Researcher: The target is a response regulator from Calditrichota, possibly a single domain of it.

Target sequence: MKNQSIREKLVLIVEDDFDLLWMIQKLLTLSGFQCLTAVTAAQGVEAFSRHFEEIGAVVLDLSLPDQSGELLAKEFLELSPQLPIIVTTGFEDREQRRTLEEMGIFAYLIKPFDLTQLVDTLKSTYSSTAP

Starting minibinder: QEESLRGMSVETLIRMVEDYVEEAVDAGDPVARDIGELYGFAYRYVKKKMREARSRREKRRLRRFFQPLLIFLLEIILERRRERQ

Predicted starting complex, target first:
Amino acid sequence: MKNQSIREKLVLIVEDDFDLLWMIQKLLTLSGFQCLTAVTAAQGVEAFSRHFEEIGAVVLDLSLPDQSGELLAKEFLELSPQLPIIVTTGFEDREQRRTLEEMGIFAYLIKPFDLTQLVDTLKSTYSSTAP
Amino acid sequence: QEESLRGMSVETLIRMVEDYVEEAVDAGDPVARDIGELYGFAYRYVKKKMREARSRREKRRLRRFFQPLLIFLLEIILERRRERQ
Repeated sequence: MKNQSIREKLVLIVEDDFDLLWMIQKLLTLSGFQCLTAVTAAQGVEAFSRHFEEIGAVVLDLSLPDQSGELLAKEFLELSPQLPIIVTTGFEDREQRRTLEEMGIFAYLIKPFDLTQLVDTLKSTYSSTAP
Repeated sequence: QEESLRGMSVETLIRMVEDYVEEAVDAGDPVARDIGELYGFAYRYVKKKMREARSRREKRRLRRFFQPLLIFLLEIILERRRERQ
């Protein structure tokens, strides 16, 4: 299946590693997604606010230069409780992970993660609403 | 049977991606350039991180990062090649 439906999700990617961000964006675009990118929490908040009703999923790094990604995830889920948020991190903190999972994040990925796992995870946010 | 891609070494997958991207570019496939760019960027990214890695465990994690991406790109290339034929 080469093409998604015309209701493809707009994915907000918040990641401060420019190289990783570029690879994620390119991979998701090849997989049929549309992307917004942010390299800081502030940019992520701005993009989210501006595109609130269009964003269908968020890929969110916990280690951002200006703010904890955990706080950003909380903020986004307060505004949109059903929003699929996929969190990425350089190392697993079990207490932080439990807190995020209790908030309702969709998935928790540990870097370096399989980028194709990210694609599969995003695709599963579609199937969780149907048949 | 394409389960054999998962059994291939990273080095073999690299050669296959490079060969098939070149073939797709020569055939005028419009996505070949994008696939080649992602591959080349990812290769340089992994090479840089390998140089920075301090243990065999870190190096193994980088190979586990790169291998699925190579397979993913190959699956796209091979599917598109079939469609041209």

Modeller: All structures and outcomes here are computed predictions, judged at the interface, rather than measurements.

Researcher: The first design changes the binder's alanine 42 to histidine and proline 68 to aspartate. Ala42 grazes target Met23, and Pro68 rests on target Asp114. My colleague expects weaker binding than the starting design. Do you?

Modeller: Yes, it is predicted to be weaker, so the start remains the current lead. His42 packs on Met23, but Asp68 sits near Asp114, and like-charge repulsion may outweigh the added packing. The changes come together, so neither is isolated.

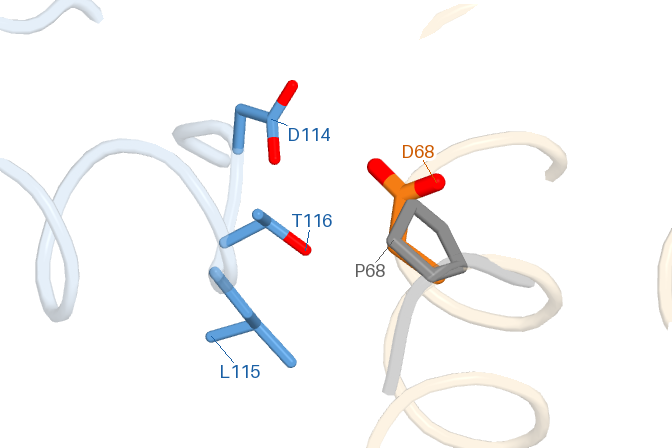
Proline 68 to aspartate near target Asp114, with the old side chain gray, the new one orange and target residues blue. Each close-up shows one of several predicted models, with close polar atoms joined by dashes; some don't hold up in repeat predictions, and the text doesn't count them.

Researcher: Next are glutamate 37 to aspartate and tyrosine 45 to leucine. Glu37 forms a salt bridge with target Lys26, and Tyr45 lies against target Asp19 and Met23. Does the fit improve?

Modeller: No, predicted binding worsens. The shorter Asp37 trades the bridge for contact with target Trp22, and Leu45 reaches only Met23. Either loss of reach could contribute.

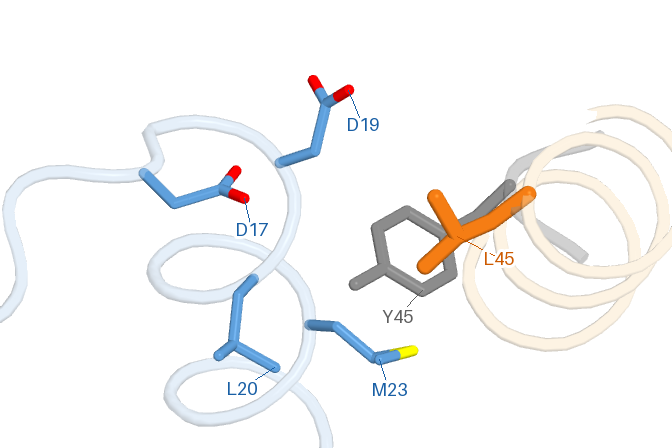
Tyrosine 45 to leucine, with target Asp19, Leu20 and Met23.

Researcher: Binder Leu38 nestles among target Met23, Lys26 and Leu27, while Lys49 has no steady partner. True or false: leucine 38 to glutamine with lysine 49 to asparagine would raise predicted affinity.

Modeller: False; it falls sharply, and the binder cannot be placed with confidence. A polar amide probably suits that greasy patch poorly, though the uncertain structure cannot confirm it.

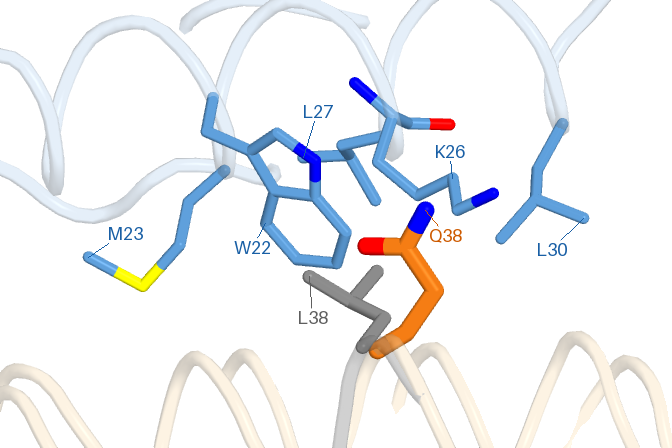
Leucine 38 to glutamine, overlaid on the earlier pose, with target Met23, Lys26 and Leu27.

Researcher: Gain, loss or neutral for tyrosine 45 to phenylalanine with phenylalanine 72 to tryptophan? Tyr45 covers target Asp19 and Met23, and Phe72 covers target Leu27 and Thr116.

Modeller: Neutral in the model, so the current lead stays. Phe45 keeps only Met23, while the broader Trp72 extends to target Leu30. Both changes may be harmless, or they may cancel.

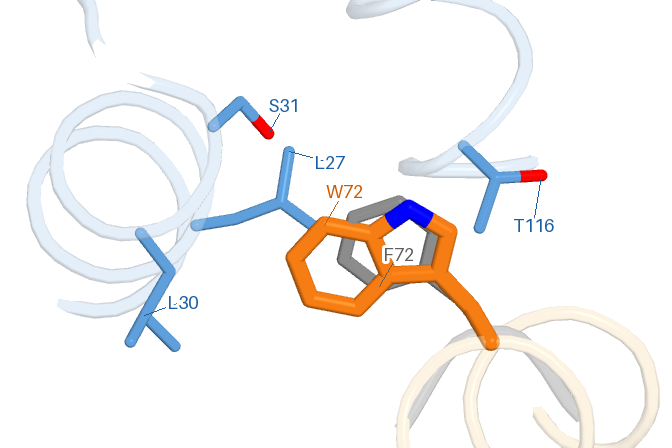
Phenylalanine 72 to tryptophan, with target Leu27, Leu30 and Thr116.

Researcher: Is phenylalanine 72 to threonine with arginine 80 to tryptophan worse than the current lead? Phe72 meets target Leu27 and Thr116; Arg80 has no lasting contact.

Modeller: Yes, it is predicted to be worse. Thr72 retains Thr116 but loses Leu27, and Trp80 finds no partner. Binder Leu69 now touches Leu27, but probably cannot make up for the missing ring.

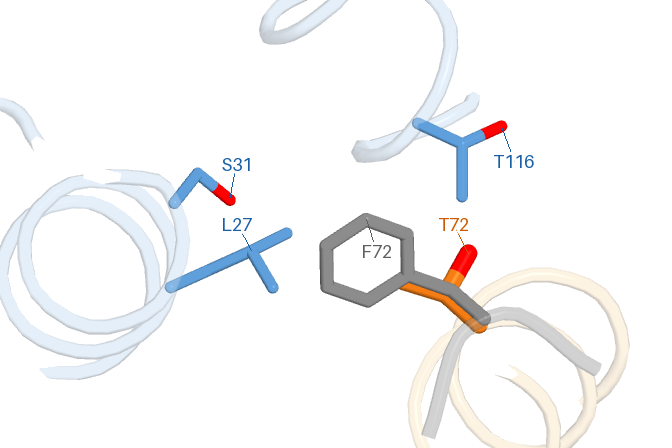
Phenylalanine 72 to threonine, with target Leu27, Ser31 and Thr116.

Researcher: Now phenylalanine 41 to tyrosine and phenylalanine 65 to histidine. Phe41 sits against target Asp19, Trp22 and Met23, and Phe65 against target Met23 and Leu115. My colleague expects poorer binding. Do you agree?

Modeller: The prediction sides with your colleague. Tyr41 keeps the same neighbours, but His65 shifts to target Phe113 and Asp114. The more polar ring may be a poor match for Met23 and Leu115.

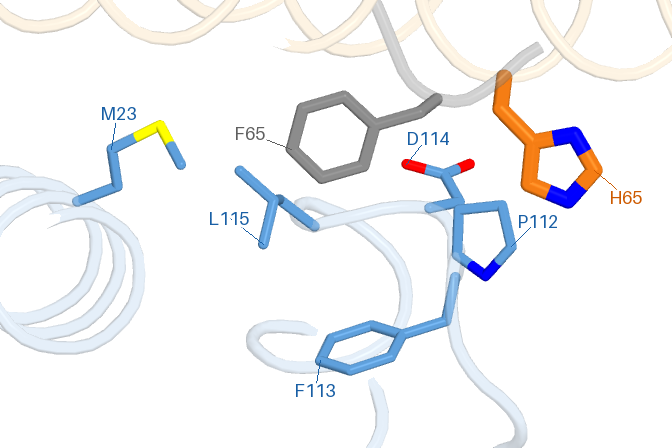
Phenylalanine 65 to histidine, with target Met23, Phe113, Asp114 and Leu115.

Researcher: Do phenylalanine 41 to methionine and alanine 42 to glutamate improve complementarity? Phe41 contacts target Asp19, Trp22 and Met23, while Ala42 just brushes Met23.

Modeller: No, modelled binding is far worse. Met41 preserves those contacts, but Glu42 brings a charge beside target Met23 and Leu115, and binder Tyr45 loses its hold. A carboxylate among hydrophobic residues is the likely problem, though losing the ring may also matter.

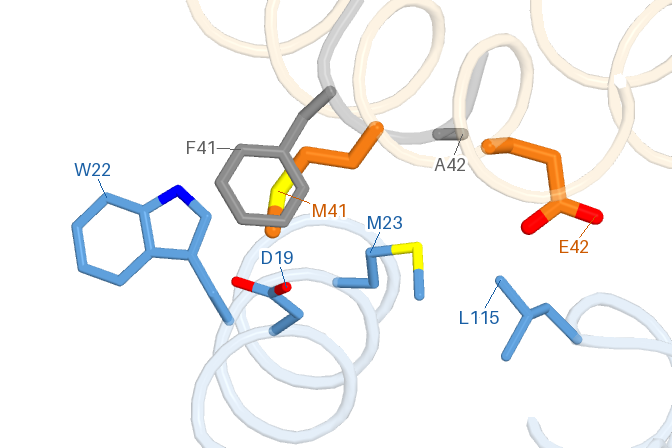
Phenylalanine 41 to methionine and alanine 42 to glutamate, with target Asp19, Trp22, Met23 and Leu115.

Researcher: Binder Leu38 lies on target Met23, Lys26 and Leu27, and Arg61 skims target Pro112. True or false: leucine 38 to arginine with arginine 61 to asparagine boosts affinity.

Modeller: False; predicted affinity drops steeply, and no reliable complex emerges. Arginine would put a bulky positive group on a hydrophobic patch beside Lys26. Together with the glutamine design, this suggests position 38 needs to stay nonpolar.

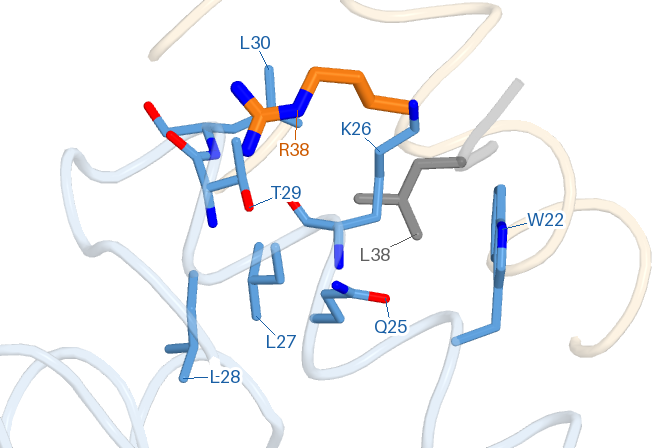
Leucine 38 to arginine, overlaid on the earlier pose, with target Lys26, Leu27 and Leu30.

Researcher: How would you label lysine 48 to asparagine with glutamate 83 to tryptophan? Neither original residue steadily touches the target.

Modeller: A predicted loss. Neither replacement engages the target either, so the contacts offer no explanation.

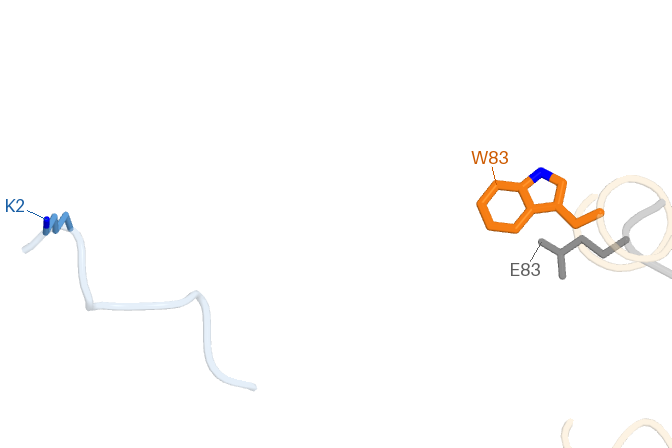
Glutamate 83 to tryptophan, with target Lys2.

Researcher: Is tyrosine 45 to phenylalanine with glutamate 79 to aspartate worse? Tyr45 rests on target Asp19 and Met23, and Glu79 has no regular partner.

Modeller: Yes, the model ranks it below the current lead. Phe45 drifts out of steady contact, and Asp79 makes none. The hydroxyl might help seat the ring, but Phe45 also appeared in a neutral design, so that is tentative.

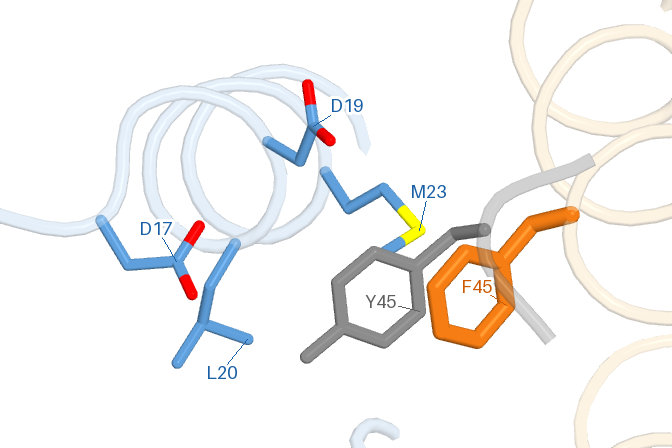
Tyrosine 45 to phenylalanine, with target Asp17, Asp19 and Met23.

Researcher: Take tyrosine 45 to phenylalanine with phenylalanine 72 to aspartate. Tyr45 meets target Asp19 and Met23; Phe72 meets target Leu27 and Thr116. Is my colleague right to expect weaker binding?

Modeller: Yes, much weaker in the prediction. Phe45 keeps its contacts here, while Asp72 hardly reaches Leu27 or Thr116. Phe45 paired with Trp72 was neutral, which points to the small, charged residue at 72 as the cause of the difference.

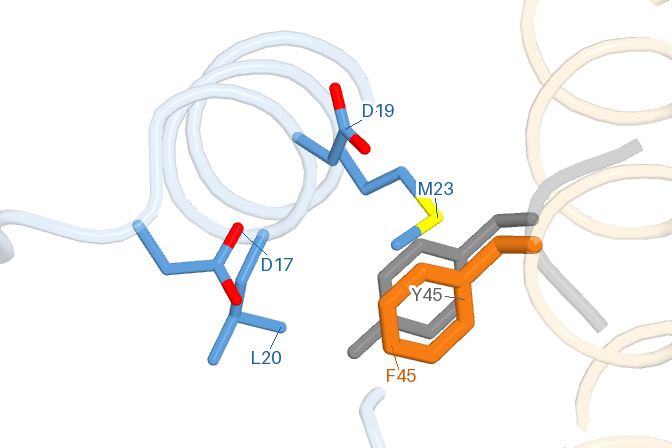
Tyrosine 45 to phenylalanine, with target Asp19, Leu20 and Met23.

Researcher: Do alanine 42 to histidine and tyrosine 45 to asparagine improve the fit? Ala42 lightly touches target Met23, and Tyr45 spans Met23 and target Asp19.

Modeller: No, predicted binding is far worse, with no trustworthy pose. Asn45 may leave Met23 uncovered, and His42 may crowd it. Every design that enlarges Ala42 has fared worse, though always alongside another change.

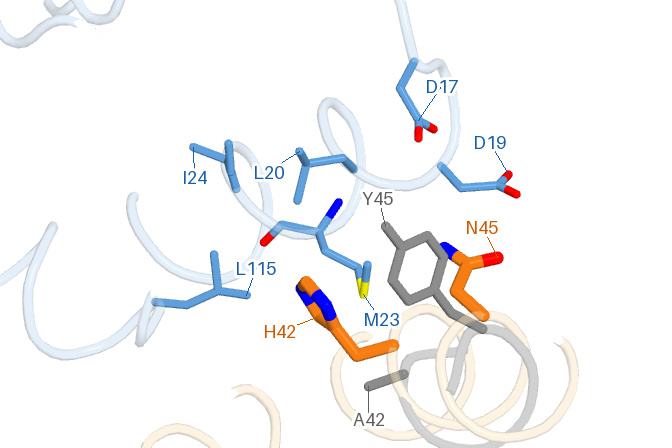
Tyrosine 45 to asparagine and alanine 42 to histidine, overlaid on the earlier pose, with target Asp19, Met23 and Leu115.

Researcher: Binder Pro68 rests on target Asp114, and Phe72 on target Leu27 and Thr116. True or false: proline 68 to asparagine with phenylalanine 72 to tyrosine raises affinity.

Modeller: True, predicted affinity rises, and this becomes the current lead. Asn68 hydrogen-bonds to Asp114, offering a neutral donor where aspartate offered a like charge. Tyr72 keeps the ring's packing and adds a hydrogen bond to target Ser31. Binder Lys48 also forms a salt bridge with target Asp19, and Leu69 meets Leu27. Both changes plausibly help, but their shares are unknown.

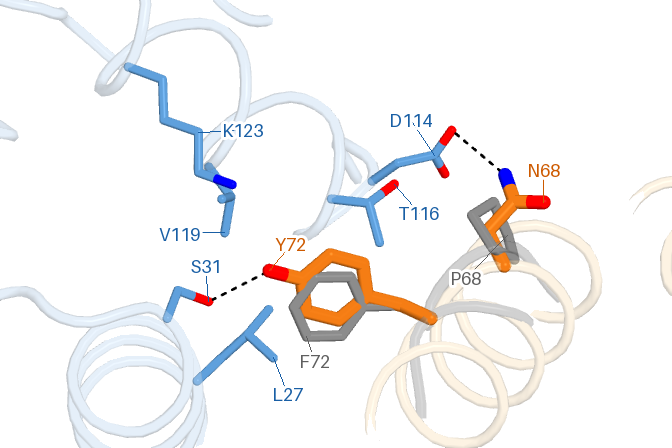
Phenylalanine 72 to tyrosine and proline 68 to asparagine, with target Leu27, Ser31, Asp114 and Thr116.

Researcher: Gain, loss or neutral for valine 31 to alanine with arginine 64 to lysine? Val31 grazes target Leu30, and Arg64 has no steady contact.

Modeller: A computed loss. Ala31 no longer reaches Leu30, Lys64 finds no partner, and the bridge from binder Lys48 to target Asp19 disappears. These small differences explain it only tentatively.

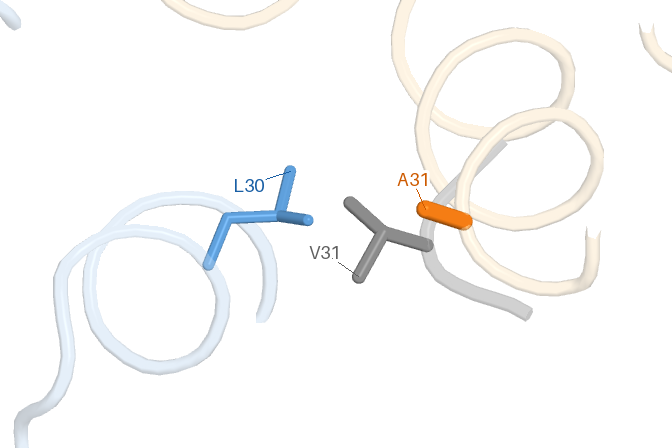
Valine 31 to alanine, with target Leu30.

Researcher: Is glutamate 58 to arginine worse than the current lead? Glu58 makes no lasting contact with the target.

Modeller: No, it is predicted to be equivalent and is not kept. Arg58 makes none either. The Lys48 bridge disappears here too, so its loss alone probably does not explain the previous result.

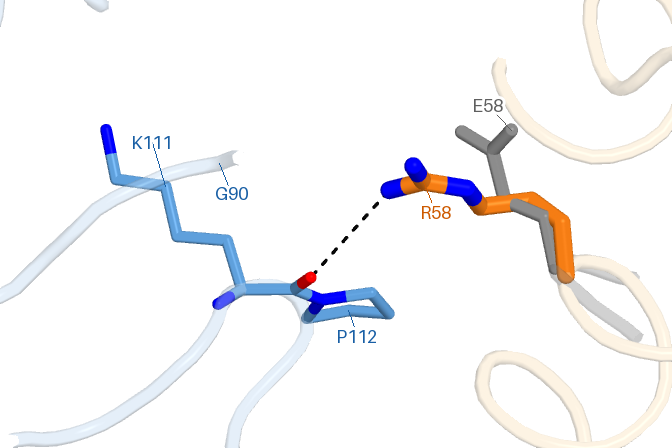
Glutamate 58 to arginine, with target Lys111 and Pro112.

Researcher: In the current lead, binder Phe65 leans on target Leu115. My colleague thinks phenylalanine 65 to methionine binds more poorly. What is your view?

Modeller: No, it is predicted to bind more strongly and becomes the current lead. Met65 still touches Leu115, so the gain is not explained by a new partner. A flexible, nonpolar chain may settle there more comfortably than a rigid ring.

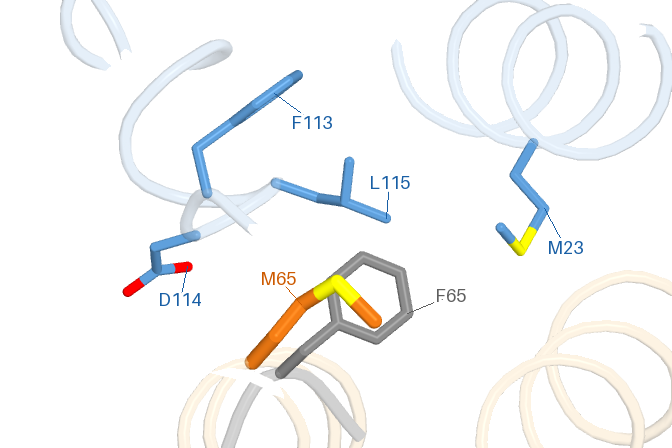
Phenylalanine 65 to methionine, with target Met23, Phe113 and Leu115.

Researcher: Does glutamate 37 to aspartate alone improve complementarity? Glu37 has its salt bridge to target Lys26.

Modeller: No, predicted binding is about the same, so Glu37 stays. Asp37 loses the bridge and only brushes target Trp22. The bridge seems dispensable, which casts suspicion on Leu45 in the earlier pairing, although the surrounding design has since changed.

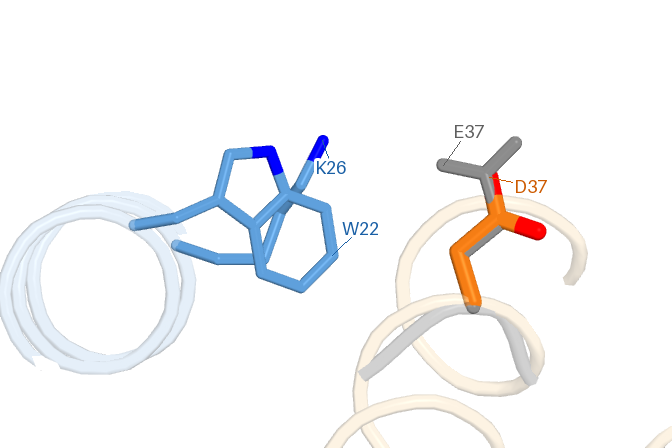
Glutamate 37 to aspartate, with target Trp22 and Lys26.

Researcher: Binder Val17, in the first helix, has no steady target contact. True or false: valine 17 to isoleucine boosts affinity.

Modeller: False; computed affinity stays level, and the change is dropped. Ile17 is also away from the interface, where a conservative swap probably matters little.

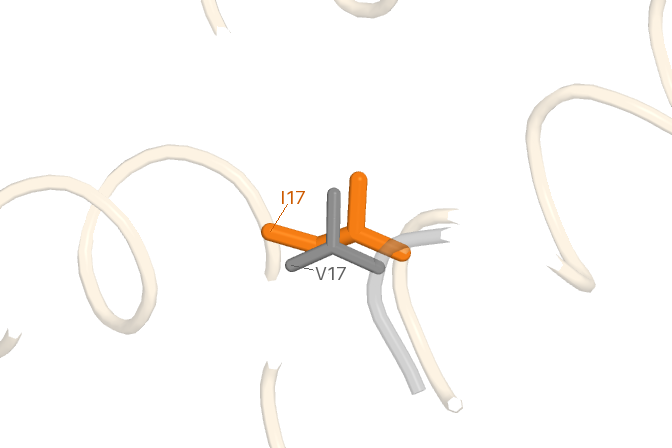
Valine 17 to isoleucine, with no target residue near enough to draw.

Researcher: How would you label lysine 48 to arginine with isoleucine 76 to methionine? Lys48 now only grazes target Asp19, and Ile76 has no regular partner.

Modeller: A predicted gain, making it the current lead. Arg48 forms a salt bridge with Asp19, and Met76 packs against target Leu30. Longer side chains probably bring both edges of the interface within reach, though neither change is isolated.

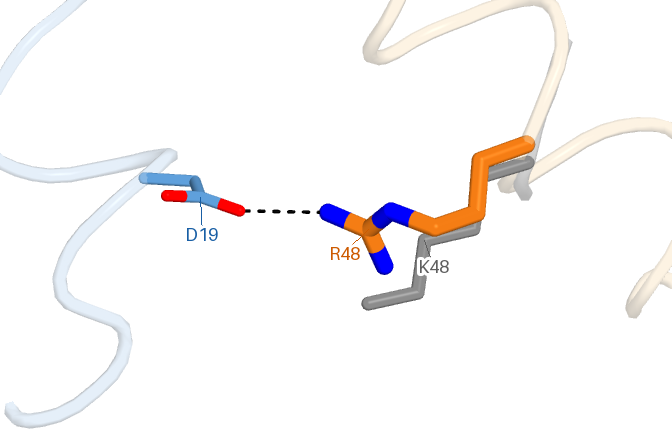
Lysine 48 to arginine, with target Asp19.

Researcher: Which design is best overall?

Modeller: That last one, carrying Arg48, Met65, Asn68, Tyr72 and Met76. It is predicted to bind far better than the start, with a confidently modelled interface.

Final sequence: QEESLRGMSVETLIRMVEDYVEEAVDAGDPVARDIGELYGFAYRYVKRKMREARSRREKRRLRRMFQNLLIYLLEMILERRRERQ

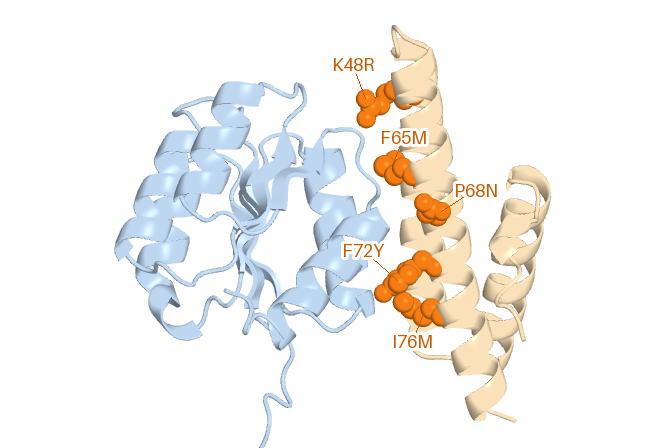
The final complex, with the target pale blue, the binder pale orange and the changed side chains as orange spheres.

Researcher: What does this target want from a binder?

Modeller: The predictions favor the binder's second and third helices covering the hydrophobic patch around target Met23, Leu27, Leu30 and Leu115. On the binder, that means leucine at 38, aromatic rings at 41 and 45, a small residue at 42 and flexible methionine at 65. Position 72 favors a large aromatic, with tyrosine also reaching target Ser31, while Ile35 and Met76 cover Leu30.

Around the rim, they favor matched polar partners: a neutral donor at binder position 68 for target Asp114, and positive side chains at 48 and 49 for target Asp19 and Asp17. Binder Asp34 and Glu37 pair with target Lys26, though the Glu37 bridge appears optional.

They disfavor polar or charged residues at binder positions 38 and 42, smaller side chains at 45 and 72, and a negative charge facing Asp114. Most of this comes from paired changes; only Met65 is shown to be a predicted gain on its own.